# Minibinder variants against a non-specific serine/threonine protein kinase

Target kinase sequence: MKLIKKGAEGDLFLTKWNDQKAILKERKQKNYRNSELDNRIRKQRTIRESEIISEVKSFGISSPLVFFVDTKKCIIIMQYISGTLIHELPKSKLILNCKKIGKIVGTMHKNGIMHGDLTTSNFILSNNKIFVIDFGLAIRTRKPEDHAVDLRLFKEILNSAHASEMKKAWANFLDGYRTIVGASKFNKVSNLVSIIESRGRYATVV

Starting binder sequence: MSKATRDIYALRAIQKFESIWEEYVDELTLEEVSEFAESVVELAKDELIKEEAKRFLEAFLKR

Modelled complex:
Amino acid sequence: MKLIKKGAEGDLFLTKWNDQKAILKERKQKNYRNSELDNRIRKQRTIRESEIISEVKSFGISSPLVFFVDTKKCIIIMQYISGTLIHELPKSKLILNCKKIGKIVGTMHKNGIMHGDLTTSNFILSNNKIFVIDFGLAIRTRKPEDHAVDLRLFKEILNSAHASEMKKAWANFLDGYRTIVGASKFNKVSNLVSIIESRGRYATVV
Amino acid sequence: MSKATRDIYALRAIQKFESIWEEYVDELTLEEVSEFAESVVELAKDELIKEEAKRFLEAFLKR
């Protein structure tokens, strides 16, 4: 079992499940928490994450198949997705795929799921499908203002990591999003994104 | 801000501080840890998130 990524909401390991590649996500104990609080937090977040990964699949979204959940050890074993991070795509492919990402995010919001960590590193292009990963911050909400925060997070990633592609990528993302959520929802969420932007960076980052 | 948005921002702040804690805890001051914990408690609505932030201060004092 090989550590791939260390993170606050879990460490990722490459492992095997029935002799095939798999991802193991483990929420380790944190030394700054007492054991009762730590167990409660880790268990709650592990269960919620595994449920949301599976739930978005029922909406037609490509997400990892969950193979096993150990709520005592706070482990999720899930499908390894072989492919290229959207973050790593050439400019033209990134721009093109942002429309598909917009449709995926629109589908989540339409079904009351806010991803909470929309970065281009959380989308994998695999066999012409885009997989969404890392639901560790995902929350159930139907509030347009929460959905606008999700969109603003993605826009900020485009601005910071993909500045030269930003305008075209954002336009394609919004086009895909609108296609799924419809004009009324799109106009409402878009207006809220503009309001968030007018408040400046302090209103969007603590 | 809504509860969900406040809690997501609070969790992201905890993640960032945890990275500092794991690498540089010996260089943190009591004031810095207290200010972090207070800011998360004021921002978050979820009681477990508030408790999580407060534990950094408790752990710091036990060092």
């Amino acid at each position: 079992m090989k550590l791939i990524k260390k993170g606050a909401e879990g460490d990722l390991f490459l492992t095997k499940w029935n002799d095939q590649k798999a991802i193991l996500k483990e929420r380790k104990q944190k030394n700054y928490r007492n054991s009762e609080l730590d167990n409660r937090i880790r268990k709650q977040r592990t269960i919620r994450e595994s449920e949301i990964i599976s739930e978005v699949k029922s909406f037609g979204i490509s997400s990892p198949l969950v193979f096993f959940v150990d709520t005592k050890k706070c482990i999720i074993i899930m499908q390894y997705i072989s492919g290229t991070l959207i973050h790593e795509l050439p400019k033209s492919k990134l721009i093109l795929n942002c429309k598909k990402i917009g449709k995926i995010v629109g589908t989540m919001h339409k079904n009351g799921i806010m991803h909470g960590d929309l970065t281009t590193s959380n989308f994998i292009l695999s066999n012409n499908k885009i997989f969404v990963i890392d639901f560790g911050l995902a929350i159930r909400t139907r509030k347009p203002e929460d959905h606008a925060v999700d969109l603003r997070l993605f826009k900020e990633i485009l601005n910071s990591a993909h500045a030269s592609e930003m305008k075209k990528a954002w336009a394609n993302f919004l086009d895909g999003y609108r296609t799924i959520v419809g004009a009324s929802k799109f106009n409402k969420v878009s207006n809220l994104v503009s309001i968030i932007e007018s408040r400046g960076r302090y209103a969007t980052v603590v | 801000m809504s509860k969900a948005t406040r809690d997501i921002y609070a969790l992201r702040a905890i993640q960032k501080f945890e990275s500092i804690w794991e690498e540089y805890v010996d260089e943190l001051t009591l004031e810095e840890v207290s200010e972090f914990a207070e800011s998360v408690v004021e921002l978050a609505k979820d009681e477990l998130i508030k408790e999580e932030a407060k534990r950094f201060l408790e752990a710091f004092l036990k060092r």

Every structure and binding outcome here comes from computation, and none has been measured.

## Contacts from helices 1 and 3

Step 1 puts I8L+E52N on the binder, and predicted affinity decreases relative to the start. Binder Ile8 originally rests against target Met114 and Ile139, while binder Glu52 hydrogen-bonds to target Tyr32 and forms salt bridges with Arg33 and Arg45. Neutral asparagine cannot supply that charge pairing, but the variant has no reliable pose, and either swap could be responsible.

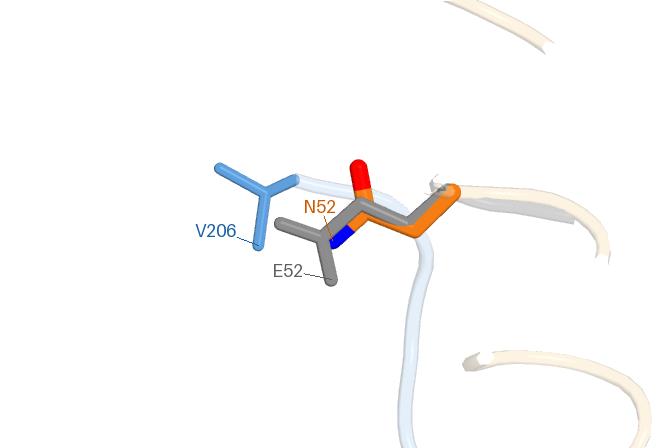
E52N near target Val206, with the old binder overlaid on the new pose; close-ups show the old side chain gray, the new one orange and target residues blue. These views use one predicted model apiece and draw its polar contacts as dashes; the text counts only contacts that most of the models share.

Step 2, L48W, is annotated as affinity-reducing in the prediction. Binder Leu48 on helix 3 lies against target Arg40. The larger indole may not fit there, though the modelled complex is too uncertain to show a clash.

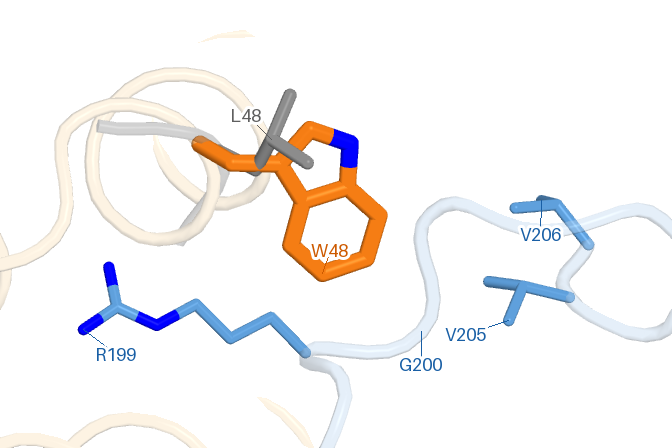
L48W with target Arg199, Gly200, Val205 and Val206, the old binder overlaid on the new pose.

In step 3, the model suggests that E18Q+W21N leaves affinity lower than before. Binder Glu18 touches target Ala8, pairs with Lys30 and hydrogen-bonds to Tyr32; binder Trp21 hydrogen-bonds to target Asn31 and leans on Tyr32. A charge and an aromatic surface disappear together, and neither replacement can be placed with confidence.

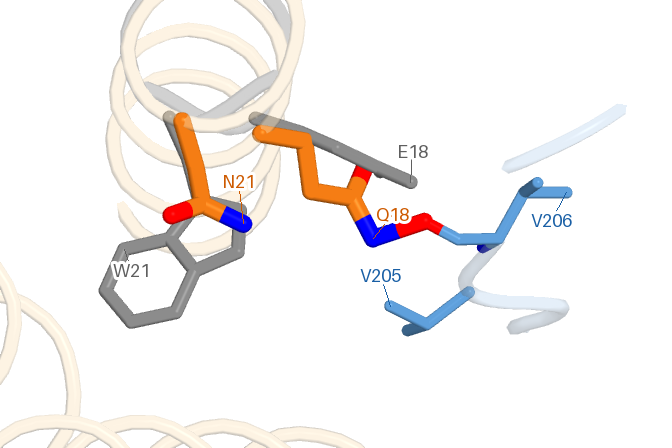
E18Q+W21N with target Val205 and Val206, the old binder overlaid on the new pose.

Step 4 puts E18S on the binder, and predicted affinity increases greatly over the start. Serine gives up the glutamate's salt bridge and hydrogen bond, only grazing target Lys30 and Tyr32. Lost contacts do not explain a gain; perhaps a small neutral residue avoids crowding or the cost of partly burying a charge. E18S is carried forward.

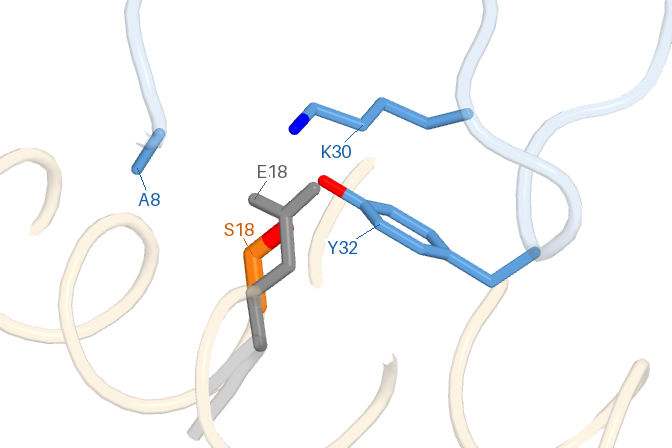
E18S with target Ala8, Lys30 and Tyr32.

## Around the N-terminal half of helix 1

Step 5, R12Q+E52R, is predicted to be strongly affinity-reducing against the best design so far. Binder Arg12 forms a salt bridge with target Asp117, hydrogen-bonds to the Gly116 backbone and touches Leu137. Glutamine removes that charge, while arginine at binder position 52 would face target Arg33 and Arg45. Both swaps plausibly spoil charge matching, although no dependable pose emerges.

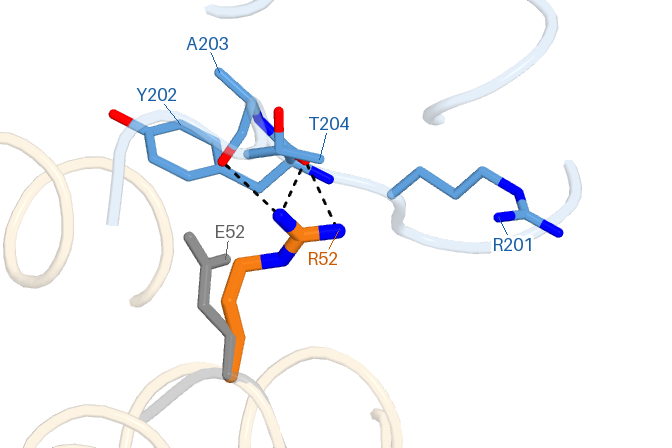
E52R with target Arg201, Tyr202, Ala203 and Thr204, the old binder overlaid on the new pose.

For step 6, the model suggests that T5Y+R12Y leaves affinity far lower. Binder Thr5 hydrogen-bonds to target Asp146 and sits against Val149. A tyrosine may be too large there, and the other cannot reproduce binder Arg12's salt bridge. The rings' positions are uncertain and their effects inseparable.

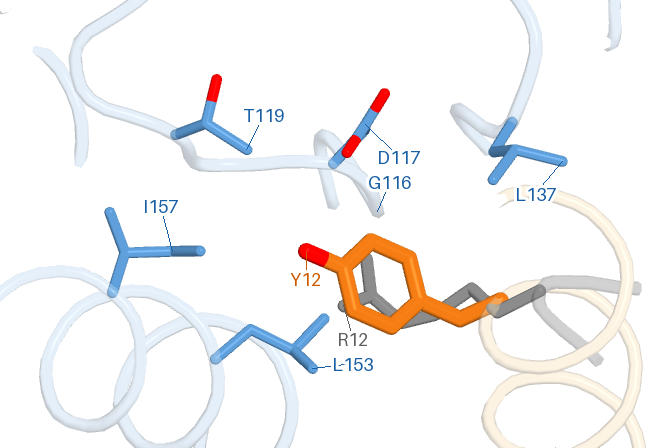
R12Y with target Gly116, Asp117, Thr119, Leu137, Leu153 and Ile157.

Step 7 makes the single swap T5L, and computed affinity falls sharply. Leucine has no hydroxyl to offer target Asp146, and the complex is poorly defined. Together with the tyrosine variant, this suggests that the site suits a short hydrogen-bond donor.

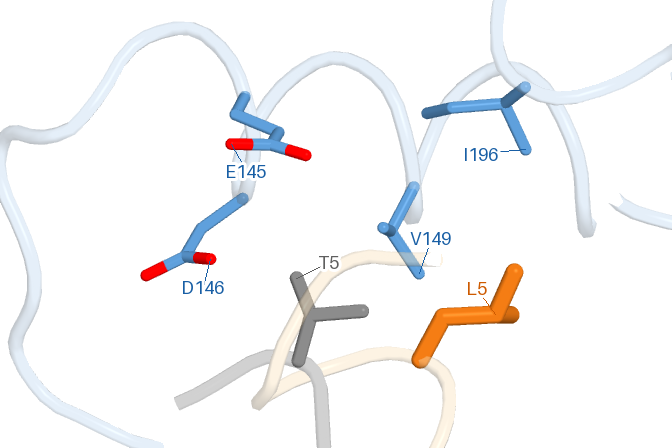
T5L with target Glu145, Asp146, Val149 and Ile196.

Step 8, R12P, is annotated as strongly affinity-reducing in the model. Proline removes the charge facing target Asp117 and, lacking a backbone amide hydrogen, may distort helix 1. No trustworthy pose distinguishes these explanations.

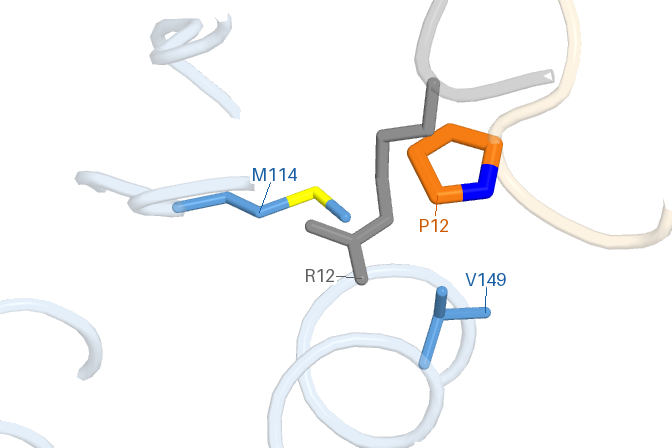
R12P with target Met114 and Val149, the old binder overlaid on the new pose.

In step 9, the model suggests that I8E+F17Y leaves affinity much lower than before. Binder Ile8 covers target Met114 and Ile139, whereas binder Phe17 only brushes Val206. A carboxylate on that nonpolar patch is a plausible cost, but the binding geometry is unresolved and F17Y may contribute.

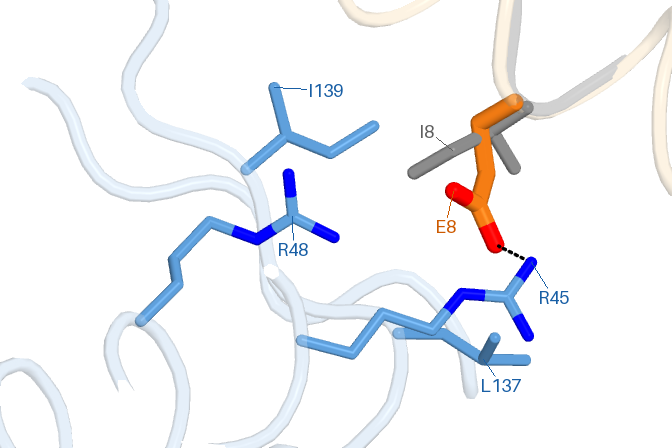
I8E with target Arg45, Arg48, Leu137 and Ile139, the old binder overlaid on the new pose.

Step 10 puts I8T on the binder, and predicted affinity drops far below the best design so far. Threonine keeps the contact with target Met114 but loses Ile139; elsewhere, binder Leu43 gains contact with target Tyr202. The smaller, more polar side chain probably covers the hydrophobic patch less well.

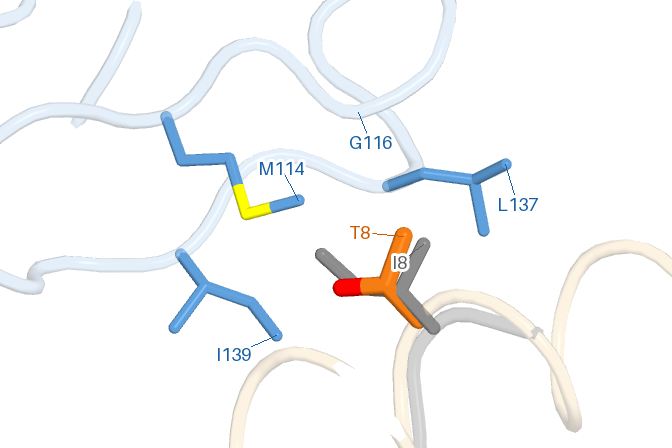
I8T with target Met114, Gly116, Leu137 and Ile139.

## Helix 2 and the face toward target Tyr32

Step 11, F36S, is computed to be strongly affinity-reducing. Binder Phe36 on helix 2 only skims target Val206, which hardly explains so large a loss. The serine variant cannot be placed reliably; the ring may help hold the binder's own helices together.

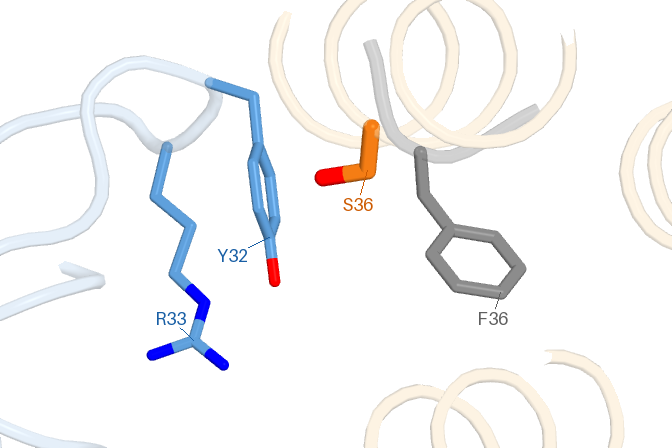
F36S with target Tyr32 and Arg33, the old binder overlaid on the new pose.

For step 12, the model suggests that A59M leaves affinity far lower. Binder Ala59, near the end of helix 3, nestles against target Tyr32. Methionine may be too long for this close approach, though its own contacts remain uncertain.

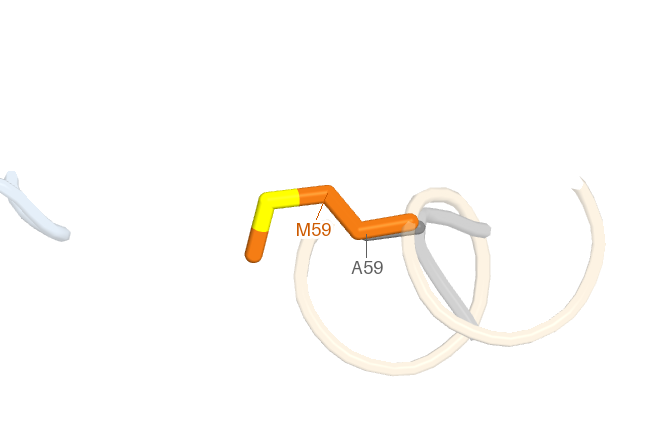
A59M, the old binder overlaid on the new pose, with no target residue near enough to draw.

Step 13 puts A59F at the same position, and predicted affinity decreases steeply. Phenylalanine touches target Asn31 as well as Tyr32. Binder Thr5 also gains a backbone hydrogen bond to target Asp146, and binder Arg12 reaches target Leu153. These added contacts do not explain the loss, but both bulky replacements point to a preference for alanine's compact shape.

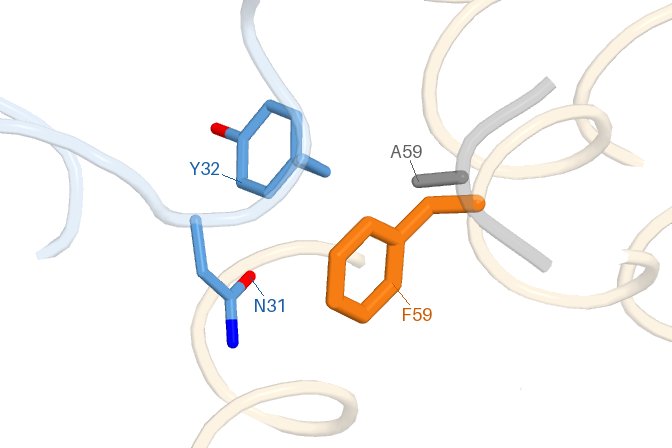
A59F with target Asn31 and Tyr32.

Step 14, L48P, is predicted to be strongly affinity-reducing. In the best design so far, binder Leu48 lies against target Leu37 and Ile41. The proline variant has no well-defined pose; it probably offers those residues less nonpolar surface and may disturb helix 3.

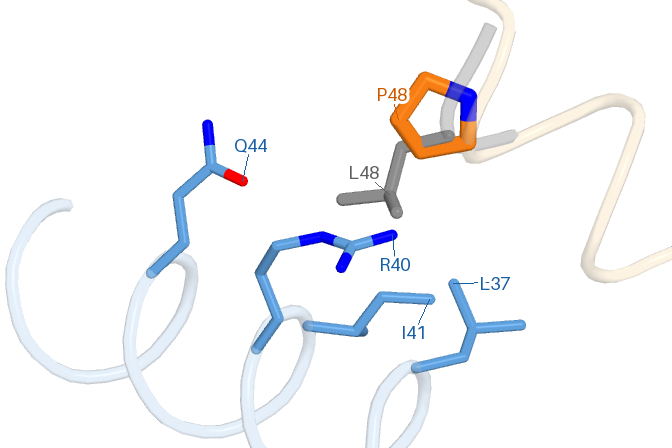
L48P with target Leu37, Arg40, Ile41 and Gln44.

In step 15, the model suggests that W21F+A59S leaves affinity much lower. Both original binder residues touch target Tyr32. Phenylalanine lacks the indole NH that can bond to target Asn31, and serine makes a small nonpolar contact polar. The new arrangement is uncertain, and neither swap can be singled out.

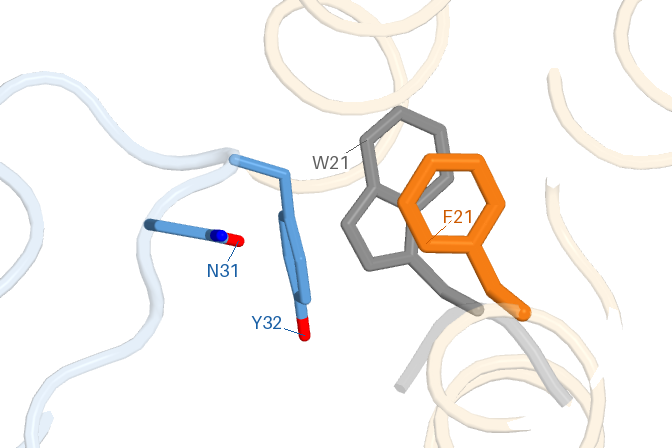
W21F with target Asn31 and Tyr32.

Step 16 puts F36Y on the binder, and computed affinity decreases. The faint contact with target Val206 goes, and nothing steady replaces it. The loss is milder than with serine, consistent with a site that prefers an aromatic ring without a hydroxyl.

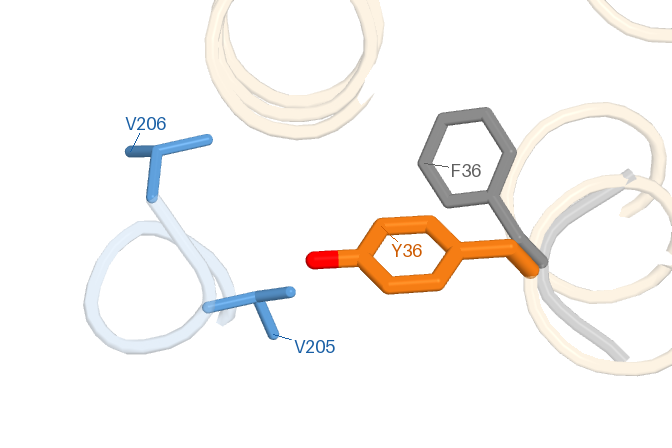
F36Y with target Val205 and Val206.

Step 17, S19R+R55S, is predicted to be strongly affinity-enhancing. Binder Ser19 on helix 1 has no lasting target contact, and arginine there just reaches target Ala8. Binder Arg55 on helix 3 lies along target Tyr32, Arg33 and Leu37; serine keeps the Tyr32 contact and adds a hydrogen bond to its backbone. That bond, and less positive charge beside target Arg33, could explain the gain, but neither swap is tested alone. Both are carried forward.

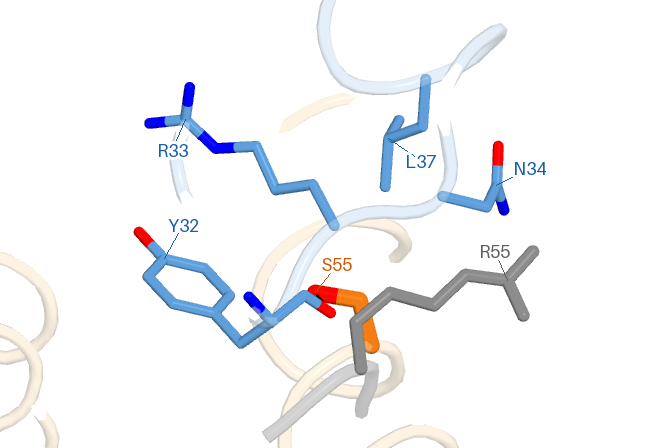
R55S with target Tyr32, Arg33, Asn34 and Leu37.

For step 18, the model suggests that W21I leaves affinity lower than in the new best design so far. Isoleucine makes no steady target contact, losing tryptophan's hydrogen bond to target Asn31 and its packing against Tyr32. The indole's reach and donor group both appear useful.

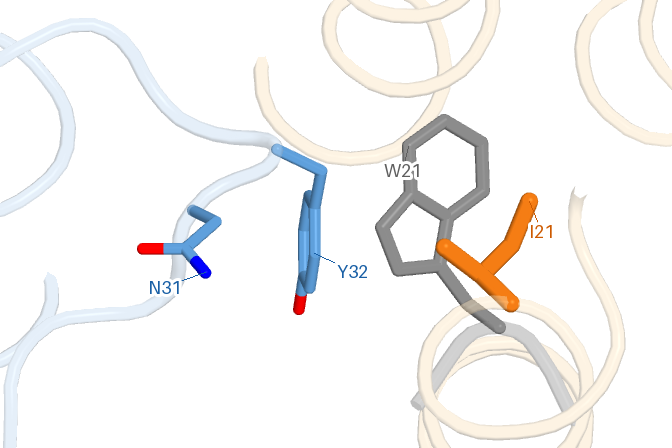
W21I with target Asn31 and Tyr32.

## The whole interface

The overall best design comes from step 17 and carries E18S+S19R+R55S, with predicted affinity far above the start.

Final binder sequence: MSKATRDIYALRAIQKFSRIWEEYVDELTLEEVSEFAESVVELAKDELIKEEAKSFLEAFLKR

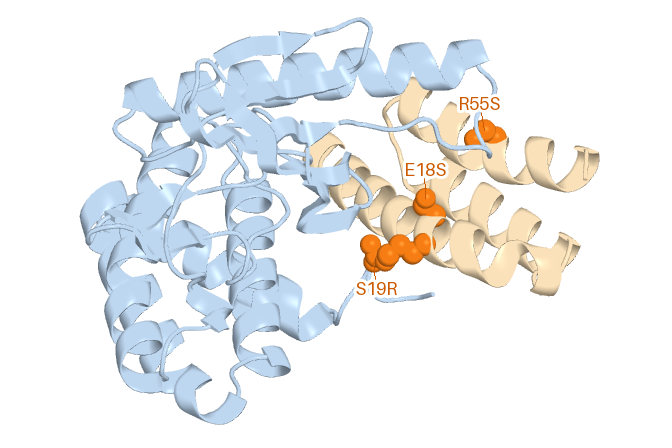
The final complex, target pale blue and binder pale orange, with the side chains changed by E18S+S19R+R55S as orange spheres.

On binder helix 1, the predictions favor a short hydrogen-bond donor at position 5 for target Asp146, isoleucine at 8 for the Met114 and Ile139 patch, and arginine at 12 for Asp117 and the Gly116 backbone. On helix 2 they favor Phe36, which rests against target Val206 in the final model.

Around target Tyr32, they favor binder Trp21 alongside small residues: Ser18, Ala59 and Ser55, the last supported only together with Arg19. Binder Leu48 supplies an aliphatic surface for target Ile41, and binder Glu52 complements target Arg33 and Arg45, although it is only ever changed in paired swaps.

The predictions argue against proline in these helices, polar replacements at binder positions 8 and 36, bulky side chains at 5 and 59, tryptophan at 48, and giving up the charges at 12 and 52.